Mutating a nanobody against a stress-response A/B barrel domain-containing protein

Target, stress-response A/B barrel domain-containing protein: MIRHIVFFTVPEENRDAVRKGLSGLTAIPHALKLEIGENVKKDQWGNSVDFIVYGEFENEAALAAYKADPAYDLSTRTVKPLRETRVAADFNSDTAVKAPIR

Starting nanobody binder, numbered sequentially along its chain: QVQLVESGGALVQPGGSLRLSCAASGFTFSTSSMRWYRQAPGKEREWVAAIYVILDGTTYEDSVKGRFTISRDDARNTVYLQMNSLKPEDTAVYYCAATPGYYSGRGIYSSGYQHWGQGTQVTVSS

Computed backbone of the complex, before any changes:
């Protein structure tokens, strides 16, 4: 299973438009779970994130299909000129170090 | 449970018009994106058009842009595909698809699962 995580920073004047643009990603059918979240707490060291895209995908092929979807392109074209930074990471949860589960 | 029932498929002449309908039930239609796909004989199913809720827009595959129009009627839980200037290459089984969505606090939750109708046959031939 792939965990897809994207962080965005956004100028305050553009936050409503970016929230709407990112929320459009929920139209894409390939994820097992997809959430558009707002950061609940500012980083005390001044490195803050405004929005989080969190996705869970069965495999890399599902993630690739998600990124190839027309709604992904529409969201990206809407968000890119309005955001400052985008940092993304994907990891395979099957190979991740995990805490024991009872 | 989710049901999608397409109707309106027919045999039409090249240059003709046709309107497909898809009646939806078993999920919250007003928060769900709707799509049309098609599958020609011997080909893989391909995306044709989508209508979105949150971004309030539509997208089309390049070969149908300007000829096809997707629309929705939330009161009737129905999505439509108006097909104009039909060509023989438009011959296919047309499928309605839904990706249910709903609000959760300030975020949007999606199952990521797409539901399919059974399809309706469109044939464009002389």
């Amino acid at each position: 299973m792939i965990r897809h995580i994207v962080f965005f920073t956004v100028p305050e004047e553009n936050r409503d438009a970016v929230r709407k643009g990112l929320s459009g990603l929920t139209a894409i059918p390939h994820a097992l779970k997809l959430e558009i979240g707002e950061n609940v707490k500012k980083d005390q060291w001044g490195n803050s994130v405004d929005f989080i895209v969190y996705g869970e995908f069965e495999n890399e092929a599902a993630l690739a299909a998600y990124k190839a979807d027309p709604a992904y392109d529409l969201s990206t074209r809407t968000v890119k000129p309005l955001r400052e930074t985008r940092v993304a990471a994907d990891f395979n949860s099957d190979t991740a170090v995990k805490a024991p589960i009872r | 449970q989710v049901q999608l029932v397409e109707s309106g498929g027919a045999l039409v002449q090249p240059g003709g018009s046709l309107r497909l309908s898809c009646a939806a039930s078993g999920f919250t239609f007003s928060t769900s994106s709707m799509r049309w796909y098609r599958q020609a004989p011997g080909k893989e199913r391909e995306w044709v058009a989508a209508i979105y809720v949150i971004l309030d827009g539509t997208t089309y595959e390049d070969s149908v842009k300007g000829r096809f129009t997707i629309s929705r009627d939330d009161a009737r839980n129905t999505v439509y595909l108006q097909m104009n200037s039909l060509k023989p290459e438009d011959t296919a089984v047309y499928y309605c698809a839904a990706t249910p969505g709903y609000y959760s606090g300030r975020g949007i939750y999606s199952s990521g699962y797409q539901h399919w109708g059974q399809g309706t046959q469109v044939t464009v031939s002389s």

All structures and binding effects described here come from computation rather than measurement.

Step 1. Problem: The starting binder is the first reference. Its Val53 has no steady target contact, while in CDR3 Ser111 grazes target Ala31 and Leu32, and Tyr113 grazes target Pro29 and Ala31. What follows from mutating Val53 to Ile, Ser111 to Asp and Tyr113 to Lys? Solution: Predicted affinity decreases, and the reference stays. The variant has no reliable modelled position on the target. Two new charges beside a largely nonpolar patch may be unfavorable, but no single mutation can be blamed.

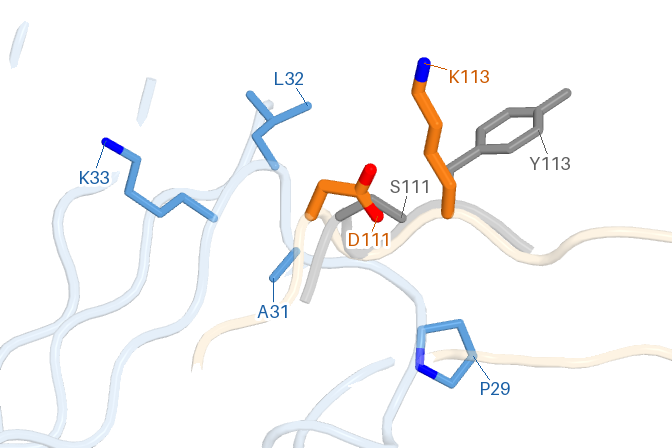
Ser111 to Asp and Tyr113 to Lys, with old side chains gray, new ones orange, and target Pro29, Ala31, Leu32 and Lys33 blue. Only one of the repeated predictions is pictured each time, with dashes for its possible hydrogen bonds; only those that persist from model to model count as bonds in the text.

Step 2. Problem: Binder Ser32 makes no consistent contact, and Gln114 rests on target Pro29. How does the design fare with Ser32 to Ala and Gln114 to Glu? Solution: It comes out behind in the prediction and is dropped. Its placement is uncertain. Glutamate keeps glutamine's shape but adds a charge, which may be costly against a proline ring.

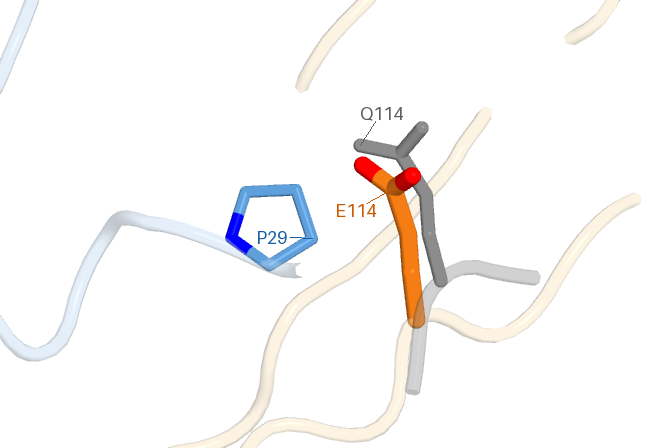
Gln114 to Glu, shown with target Pro29.

Step 3. Problem: In CDR2, binder Tyr52 lies against target Ala27, Ala71 and Leu74, while in CDR3 Gly112 skims target Ile28 through Ala31. What do Tyr52 to Leu and Gly112 to Tyr do? Solution: Predicted affinity decreases sharply, so neither is kept. No dependable complex emerges. Leucine may cover the nonpolar patch less well than an aromatic ring, and tyrosine may crowd a spot where glycine needs almost no room.

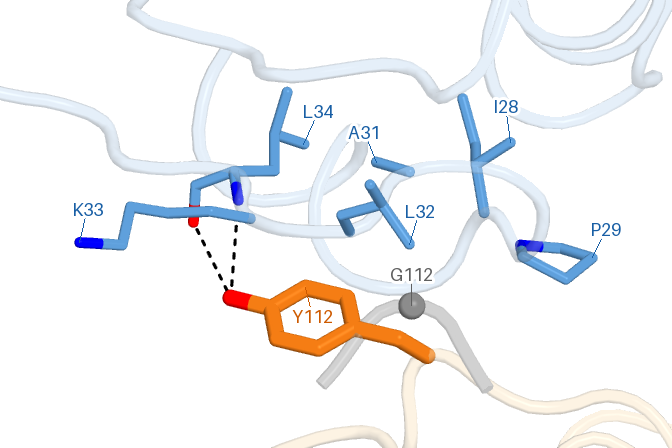
Gly112 to Tyr, with target Ile28, Pro29, Ala31, Leu32, Lys33 and Leu34.

Step 4. Problem: Binder Ser104 has no steady partner, whereas Arg106 forms a salt bridge with target Glu38 close to the like-charged target Arg19. What is the effect of Ser104 to Thr and Arg106 to Gly? Solution: Predicted affinity is about unchanged, and the reference stands. Thr104 stays free, and Gly106 only brushes target Ile36, Gly37 and Glu38. Binder Ile54 and Thr59 gain contacts with target Lys20 and Pro70 respectively, and binder Ser110 gains a backbone hydrogen bond to target Leu34. These gains, or relief of the repulsion, may offset the lost salt bridge.

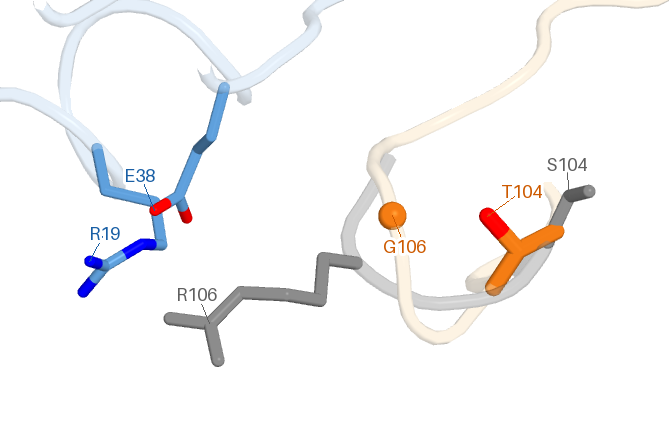
Arg106 to Gly and Ser104 to Thr, with target Arg19 and Glu38.

Step 5. Problem: Binder Ser33, in CDR1, touches target Ala27, and binder Tyr52 covers target Ala27, Ala71 and Leu74. How do Ser33 to Phe and Tyr52 to Phe compare with the reference? Solution: The pair falls behind in the prediction and is set aside. With no trustworthy binding geometry, crowding at position 33 and loss of the tyrosine hydroxyl both remain possible causes.

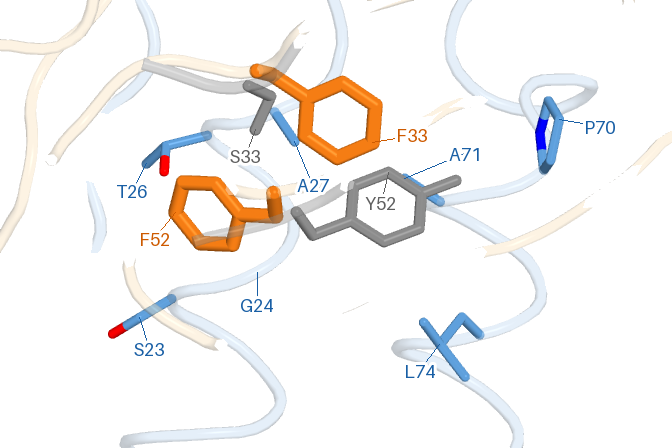
Tyr52 to Phe and Ser33 to Phe, laid onto the earlier design's pose, with target Ser23, Gly24, Thr26, Ala27, Pro70, Ala71 and Leu74.

Step 6. Problem: Binder Arg35 hydrogen-bonds to the backbone of target Ala27 and forms a salt bridge with target Asp69, while binder Ile54 leans on target Ser23. What happens with Arg35 to Lys and Ile54 to Val? Solution: A large decrease in predicted affinity leaves the reference in place. The new contacts cannot be assigned. Lysine keeps the charge but lacks arginine's branched guanidinium group, so it may fail to serve both partners. The shorter valine could also contribute.

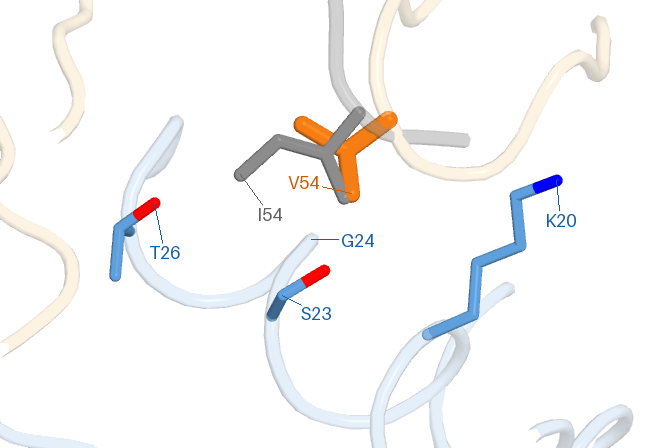
Ile54 to Val, with target Lys20, Ser23, Gly24 and Thr26.

Step 7. Problem: In the binder's CDR3, Gly107 has no steady contact and Tyr109 rests on target Glu35, part of a strand. What comes of Gly107 to Thr and Tyr109 to Ser? Solution: Predicted affinity increases, and this design becomes the reference. Both new residues touch target Glu35. Binder Ile108 and Ser110 gain backbone-to-backbone hydrogen bonds with target Ile36 and Leu34 respectively, and binder Thr59 meets target Pro70. Threonine's preference for extended backbones and the removal of a bulky ring may together help the loop pair with the strand.

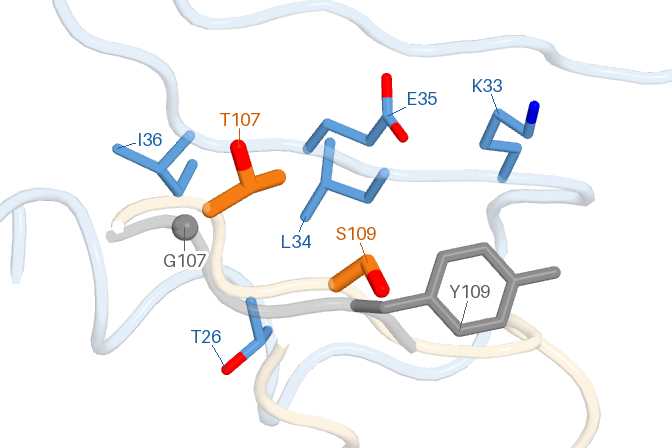
Tyr109 to Ser and Gly107 to Thr, with target Thr26, Lys33, Leu34, Glu35 and Ile36.

Step 8. Problem: Binder Ser109 contacts target Glu35, and binder Gln114 contacts target Pro29. Where do Ser109 to His and Gln114 to Met leave the design? Solution: It comes out about level in the prediction and is not adopted. Met114 still meets the proline, but His109 has no steady partner. Binder Ser33, Thr59 and Ile108 lose their packing against target Ala27, Pro70 and Thr26 respectively. The contacts do not explain why these losses cost so little.

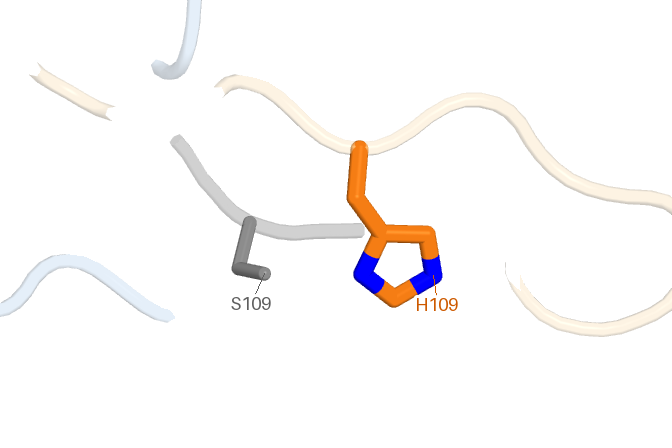
Ser109 to His, with the old binder laid onto the new pose and no target residue near enough to draw.

Step 9. Problem: Binder Tyr52 sits on target Ala27, Ala71 and Leu74. Binder Gly112 skims target Pro29 through Leu32, and its neighbor Tyr113 grazes target Pro29 and Ala31. What results from Tyr52 to Met, Gly112 to Met and Tyr113 to Phe? Solution: The variant lands far behind in the prediction and is discarded. It cannot be placed with confidence. As in step 3, the ring at 52 is lost while position 112 grows, suggesting that at least one of these changes is poorly tolerated.

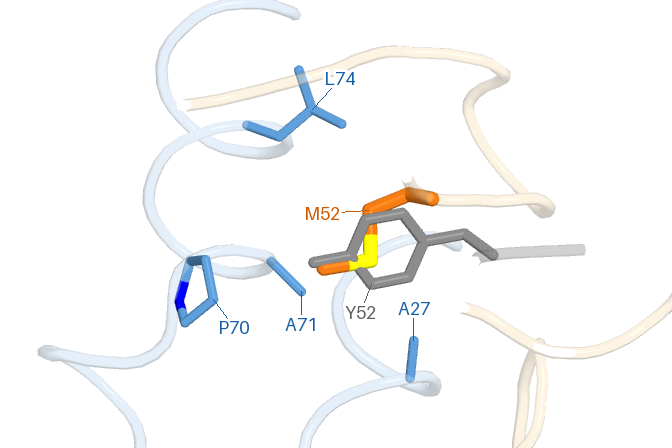
Tyr52 to Met, with target Ala27, Pro70, Ala71 and Leu74.

Step 10. Problem: Binder Ile54 lies along target Lys20, Ser23 and Gly24, binder Leu55 meets target Gly24 and Leu74, and binder Ser109 touches target Glu35. What do Ile54 to Ser, Leu55 to Gln and Ser109 to Leu bring? Solution: Predicted affinity decreases steeply, and the reference holds. The binding geometry is unresolved. Polar replacements at 54 and 55 plausibly give up hydrophobic packing against the target's helices, though Leu109 may share responsibility.

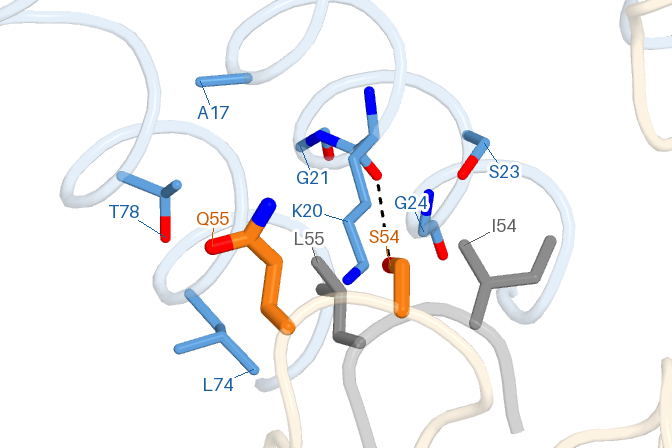
Leu55 to Gln and Ile54 to Ser, with target Ala17, Lys20, Gly21, Ser23, Gly24, Leu74 and Thr78.

Step 11. Problem: Binder Gly101 lacks a steady contact, and Ser111 lightly touches target Ala31, Leu32 and Lys33. How does the design respond to Gly101 to Ala and Ser111 to Asp? Solution: It comes out ahead in the prediction, and both mutations join the reference. Ala101 grazes target Thr26, Asp111 keeps serine's light contacts, and binder Thr59 reaches target Leu74. Alanine may stiffen the loop, and aspartate may be attracted to target Lys33. The setback in step 1 may therefore reflect the other mutations there or the earlier loop sequence.

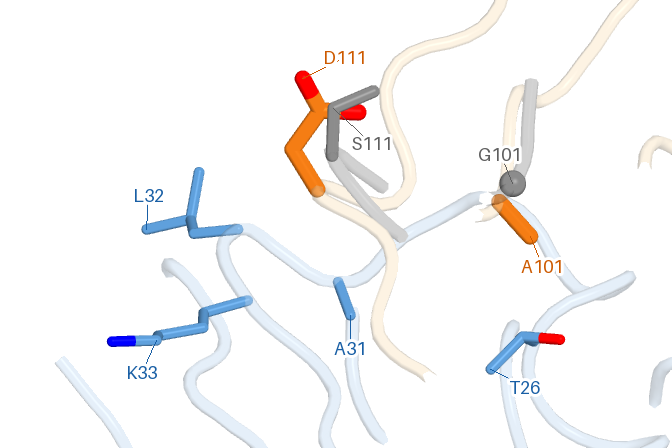
Ser111 to Asp and Gly101 to Ala, with target Thr26, Ala31, Leu32 and Lys33.

Step 12. Problem: Neither Val53 nor Pro100 of the binder consistently touches the target. What follows from Val53 to Arg and Pro100 to Leu? Solution: Predicted affinity holds roughly steady, and the reference is retained. Neither new side chain engages the target, which probably explains the tolerance. Elsewhere, binder Leu55 picks up target Lys20 and Ser75, while binder Ile54 and Thr59 lose target Lys20 and Leu74 respectively.

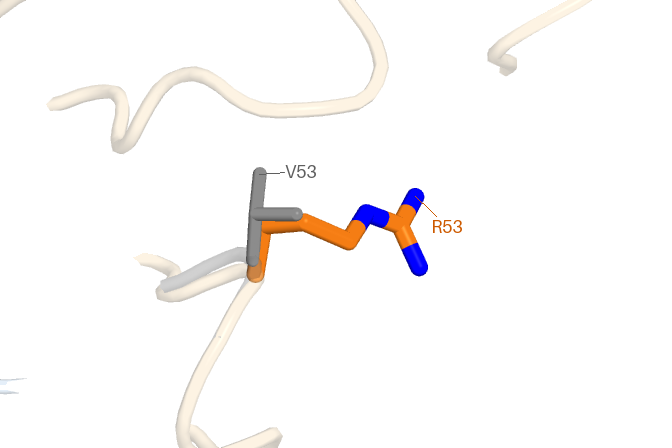
Val53 to Arg, with no target residue close enough to appear.

Step 13. Problem: Binder Ser33 rests on target Ala27, and binder Ile54 on target Lys20, Ser23 and Gly24. What is the effect of Ser33 to Thr and Ile54 to Leu? Solution: The prediction puts this variant far behind, so it is dropped. Thr33 keeps its partner, while Leu54 retains only target Ser23 and Gly24. Binder Thr59 loses target Leu74, binder Leu55 gains target Ser75, and binder Asp56 forms a salt bridge with target Lys20. These exchanges do not account for so large a loss.

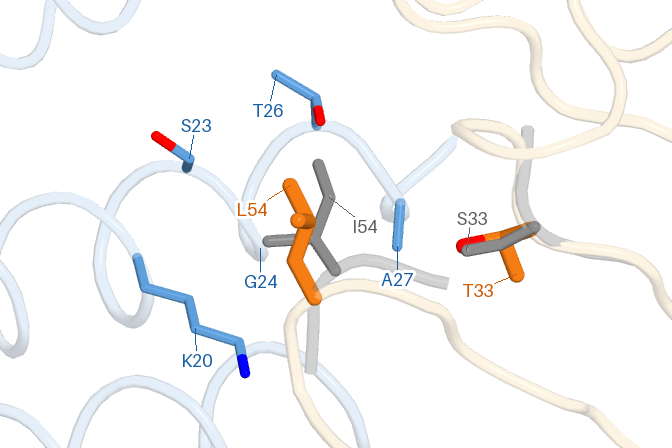
Ile54 to Leu and Ser33 to Thr, with target Lys20, Ser23, Gly24, Thr26 and Ala27.

Step 14. Problem: Binder Ser32, Gly57 and Pro100 all lack steady target contacts. What happens with Ser32 to Ala, Gly57 to Ala and Pro100 to Leu? Solution: An increase in predicted affinity makes this the reference. Of the three, only Ala57 reaches the target, brushing Leu74. Binder Thr99 gains target Ala27, and binder Arg35 loses its packing against target Pro29. A subtle change in loop shape may be responsible, but the three contributions cannot be separated.

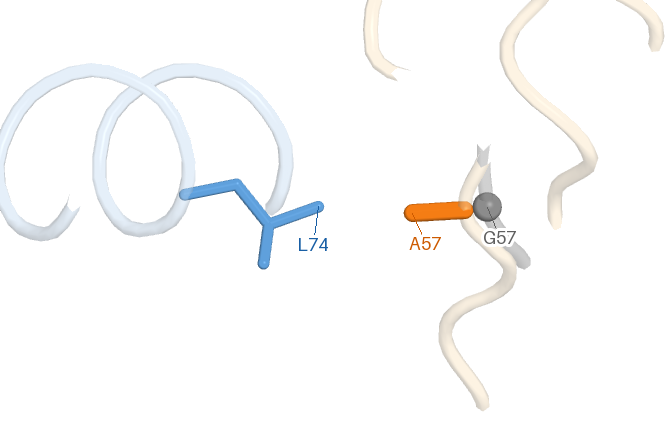
Gly57 to Ala, shown with target Leu74.

Step 15. Problem: Binder Ala57 brushes target Leu74, and binder Gly112 skims target Pro29, Ala31 and Leu32. How do Ala57 to Ile and Gly112 to Leu fare? Solution: Predicted affinity decreases greatly, and neither is carried forward. No reliable arrangement of the complex is found. A light contact need not mean spare room, and either larger side chain may push the partners apart.

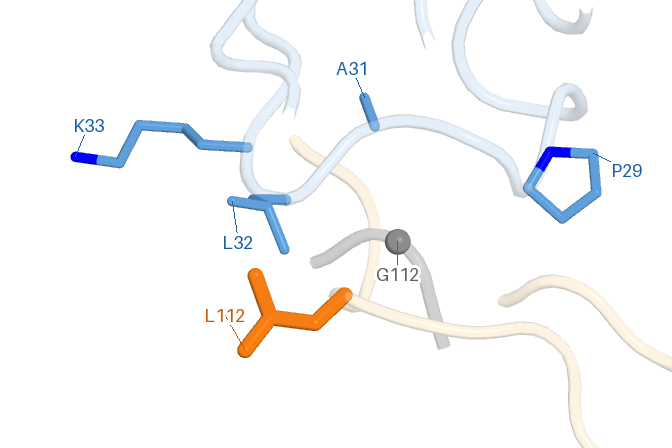
Gly112 to Leu, with target Pro29, Ala31, Leu32 and Lys33.

Step 16. Problem: Binder Ile54 contacts target Lys20, Ser23 and Gly24, and binder Leu55 contacts target Gly24, Ala71 and Leu74. What comes of Ile54 to Leu and Leu55 to Val? Solution: The prediction is about even, and the reference stays. Leu54 rests on target Ser23 and Val55 on target Lys20. Binder Ser110 gains a hydrogen bond to the backbone of target Thr26, while binder Thr59 loses target Leu74. Staying aliphatic seems sufficient here. That casts suspicion on Thr33 in step 13, although the surrounding sequences differ.

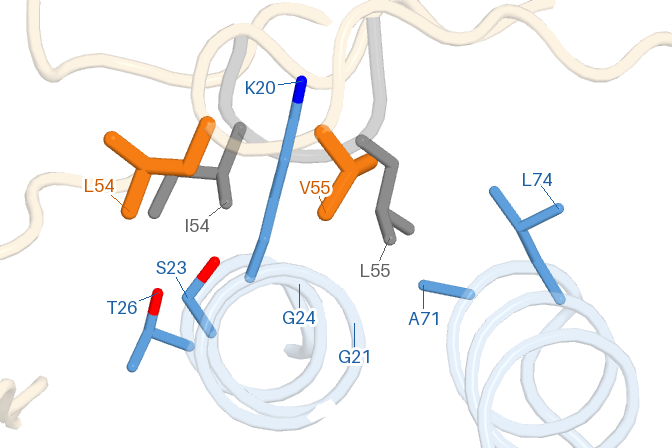
Leu55 to Val and Ile54 to Leu, with target Lys20, Gly21, Ser23, Gly24, Thr26, Ala71 and Leu74.

Step 17. Problem: Binder Ile54 lies on target Lys20, Ser23 and Gly24, binder Arg106 pairs with target Glu38 near target Arg19, and binder Gly112 grazes target Pro29, Ala31 and Leu32. What do Ile54 to Tyr, Arg106 to Trp and Gly112 to Tyr do? Solution: The design comes out far behind in the prediction and is not kept. Tyr54 only brushes target Lys20, Ser23 and Thr26, Trp106 trades the salt bridge for packing against target Arg19, and Tyr112 meets target Leu32. Binder Ala101 settles against target Thr26, but binder Thr59, Ile108 and Ser109 lose packing against target Pro70, Ile36 and Glu35 respectively. The added bulk may disturb the fit along both helices and strand.

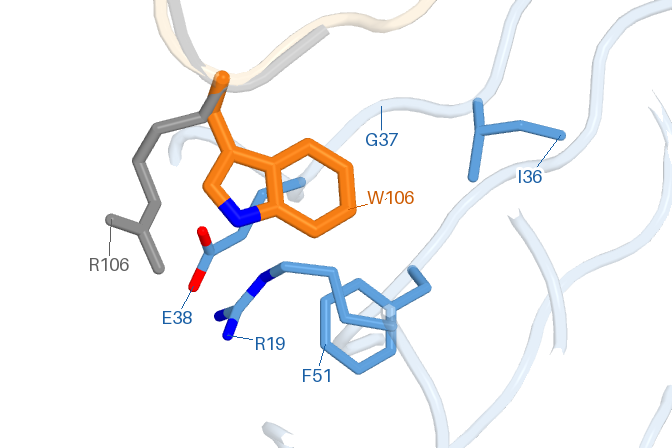
Arg106 to Trp, with target Arg19, Ile36, Gly37, Glu38 and Phe51.

The best design is the reference from step 14, which comes out far ahead of the start in the prediction and has a confidently modelled interface. It carries Ser32 to Ala, Gly57 to Ala, Pro100 to Leu, Gly101 to Ala, Gly107 to Thr, Tyr109 to Ser and Ser111 to Asp.

Final binder: QVQLVESGGALVQPGGSLRLSCAASGFTFSTASMRWYRQAPGKEREWVAAIYVILDATTYEDSVKGRFTISRDDARNTVYLQMNSLKPEDTAVYYCAATLAYYSGRTISSDGYQHWGQGTQVTVSS

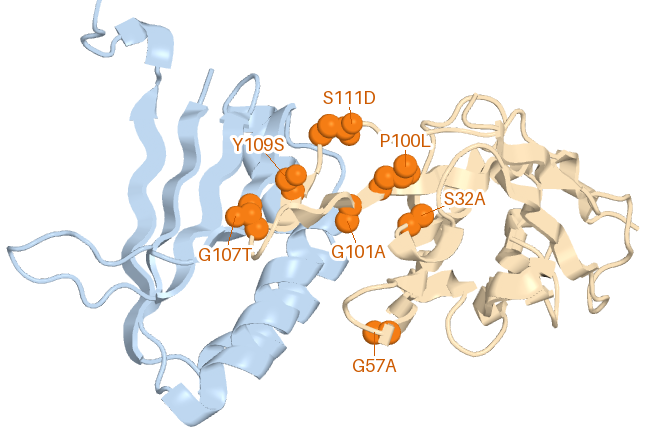
The final complex, with the target pale blue, the binder pale orange and side chains that differ from the start as orange spheres.

Against the target's helices, the predictions favor keeping the binder's original core: a small Ser33 on target Ala27, Arg35 linking that residue's backbone with target Asp69, and Tyr52 over target Ala27, Ala71 and Leu74. Medium aliphatic side chains suit binder positions 54 and 55. Binder Trp47 and Thr59, never mutated, rest on target Pro70.

Along the target's strand, the predictions favor a CDR3 whose Ile108 and Ser110 pair backbone to backbone with target Ile36 and Leu34, accompanied by small polar residues at binder positions 107 and 109. The salt bridge from binder Arg106 appears dispensable, and an uncharged side chain at binder position 114 seems to suit target Pro29.

The predictions disfavor designs that enlarge binder Ser33 or Gly112, replace Arg35 or Tyr52, or make positions 54 and 55 polar. Every step combines mutations, so each of these preferences is an inference.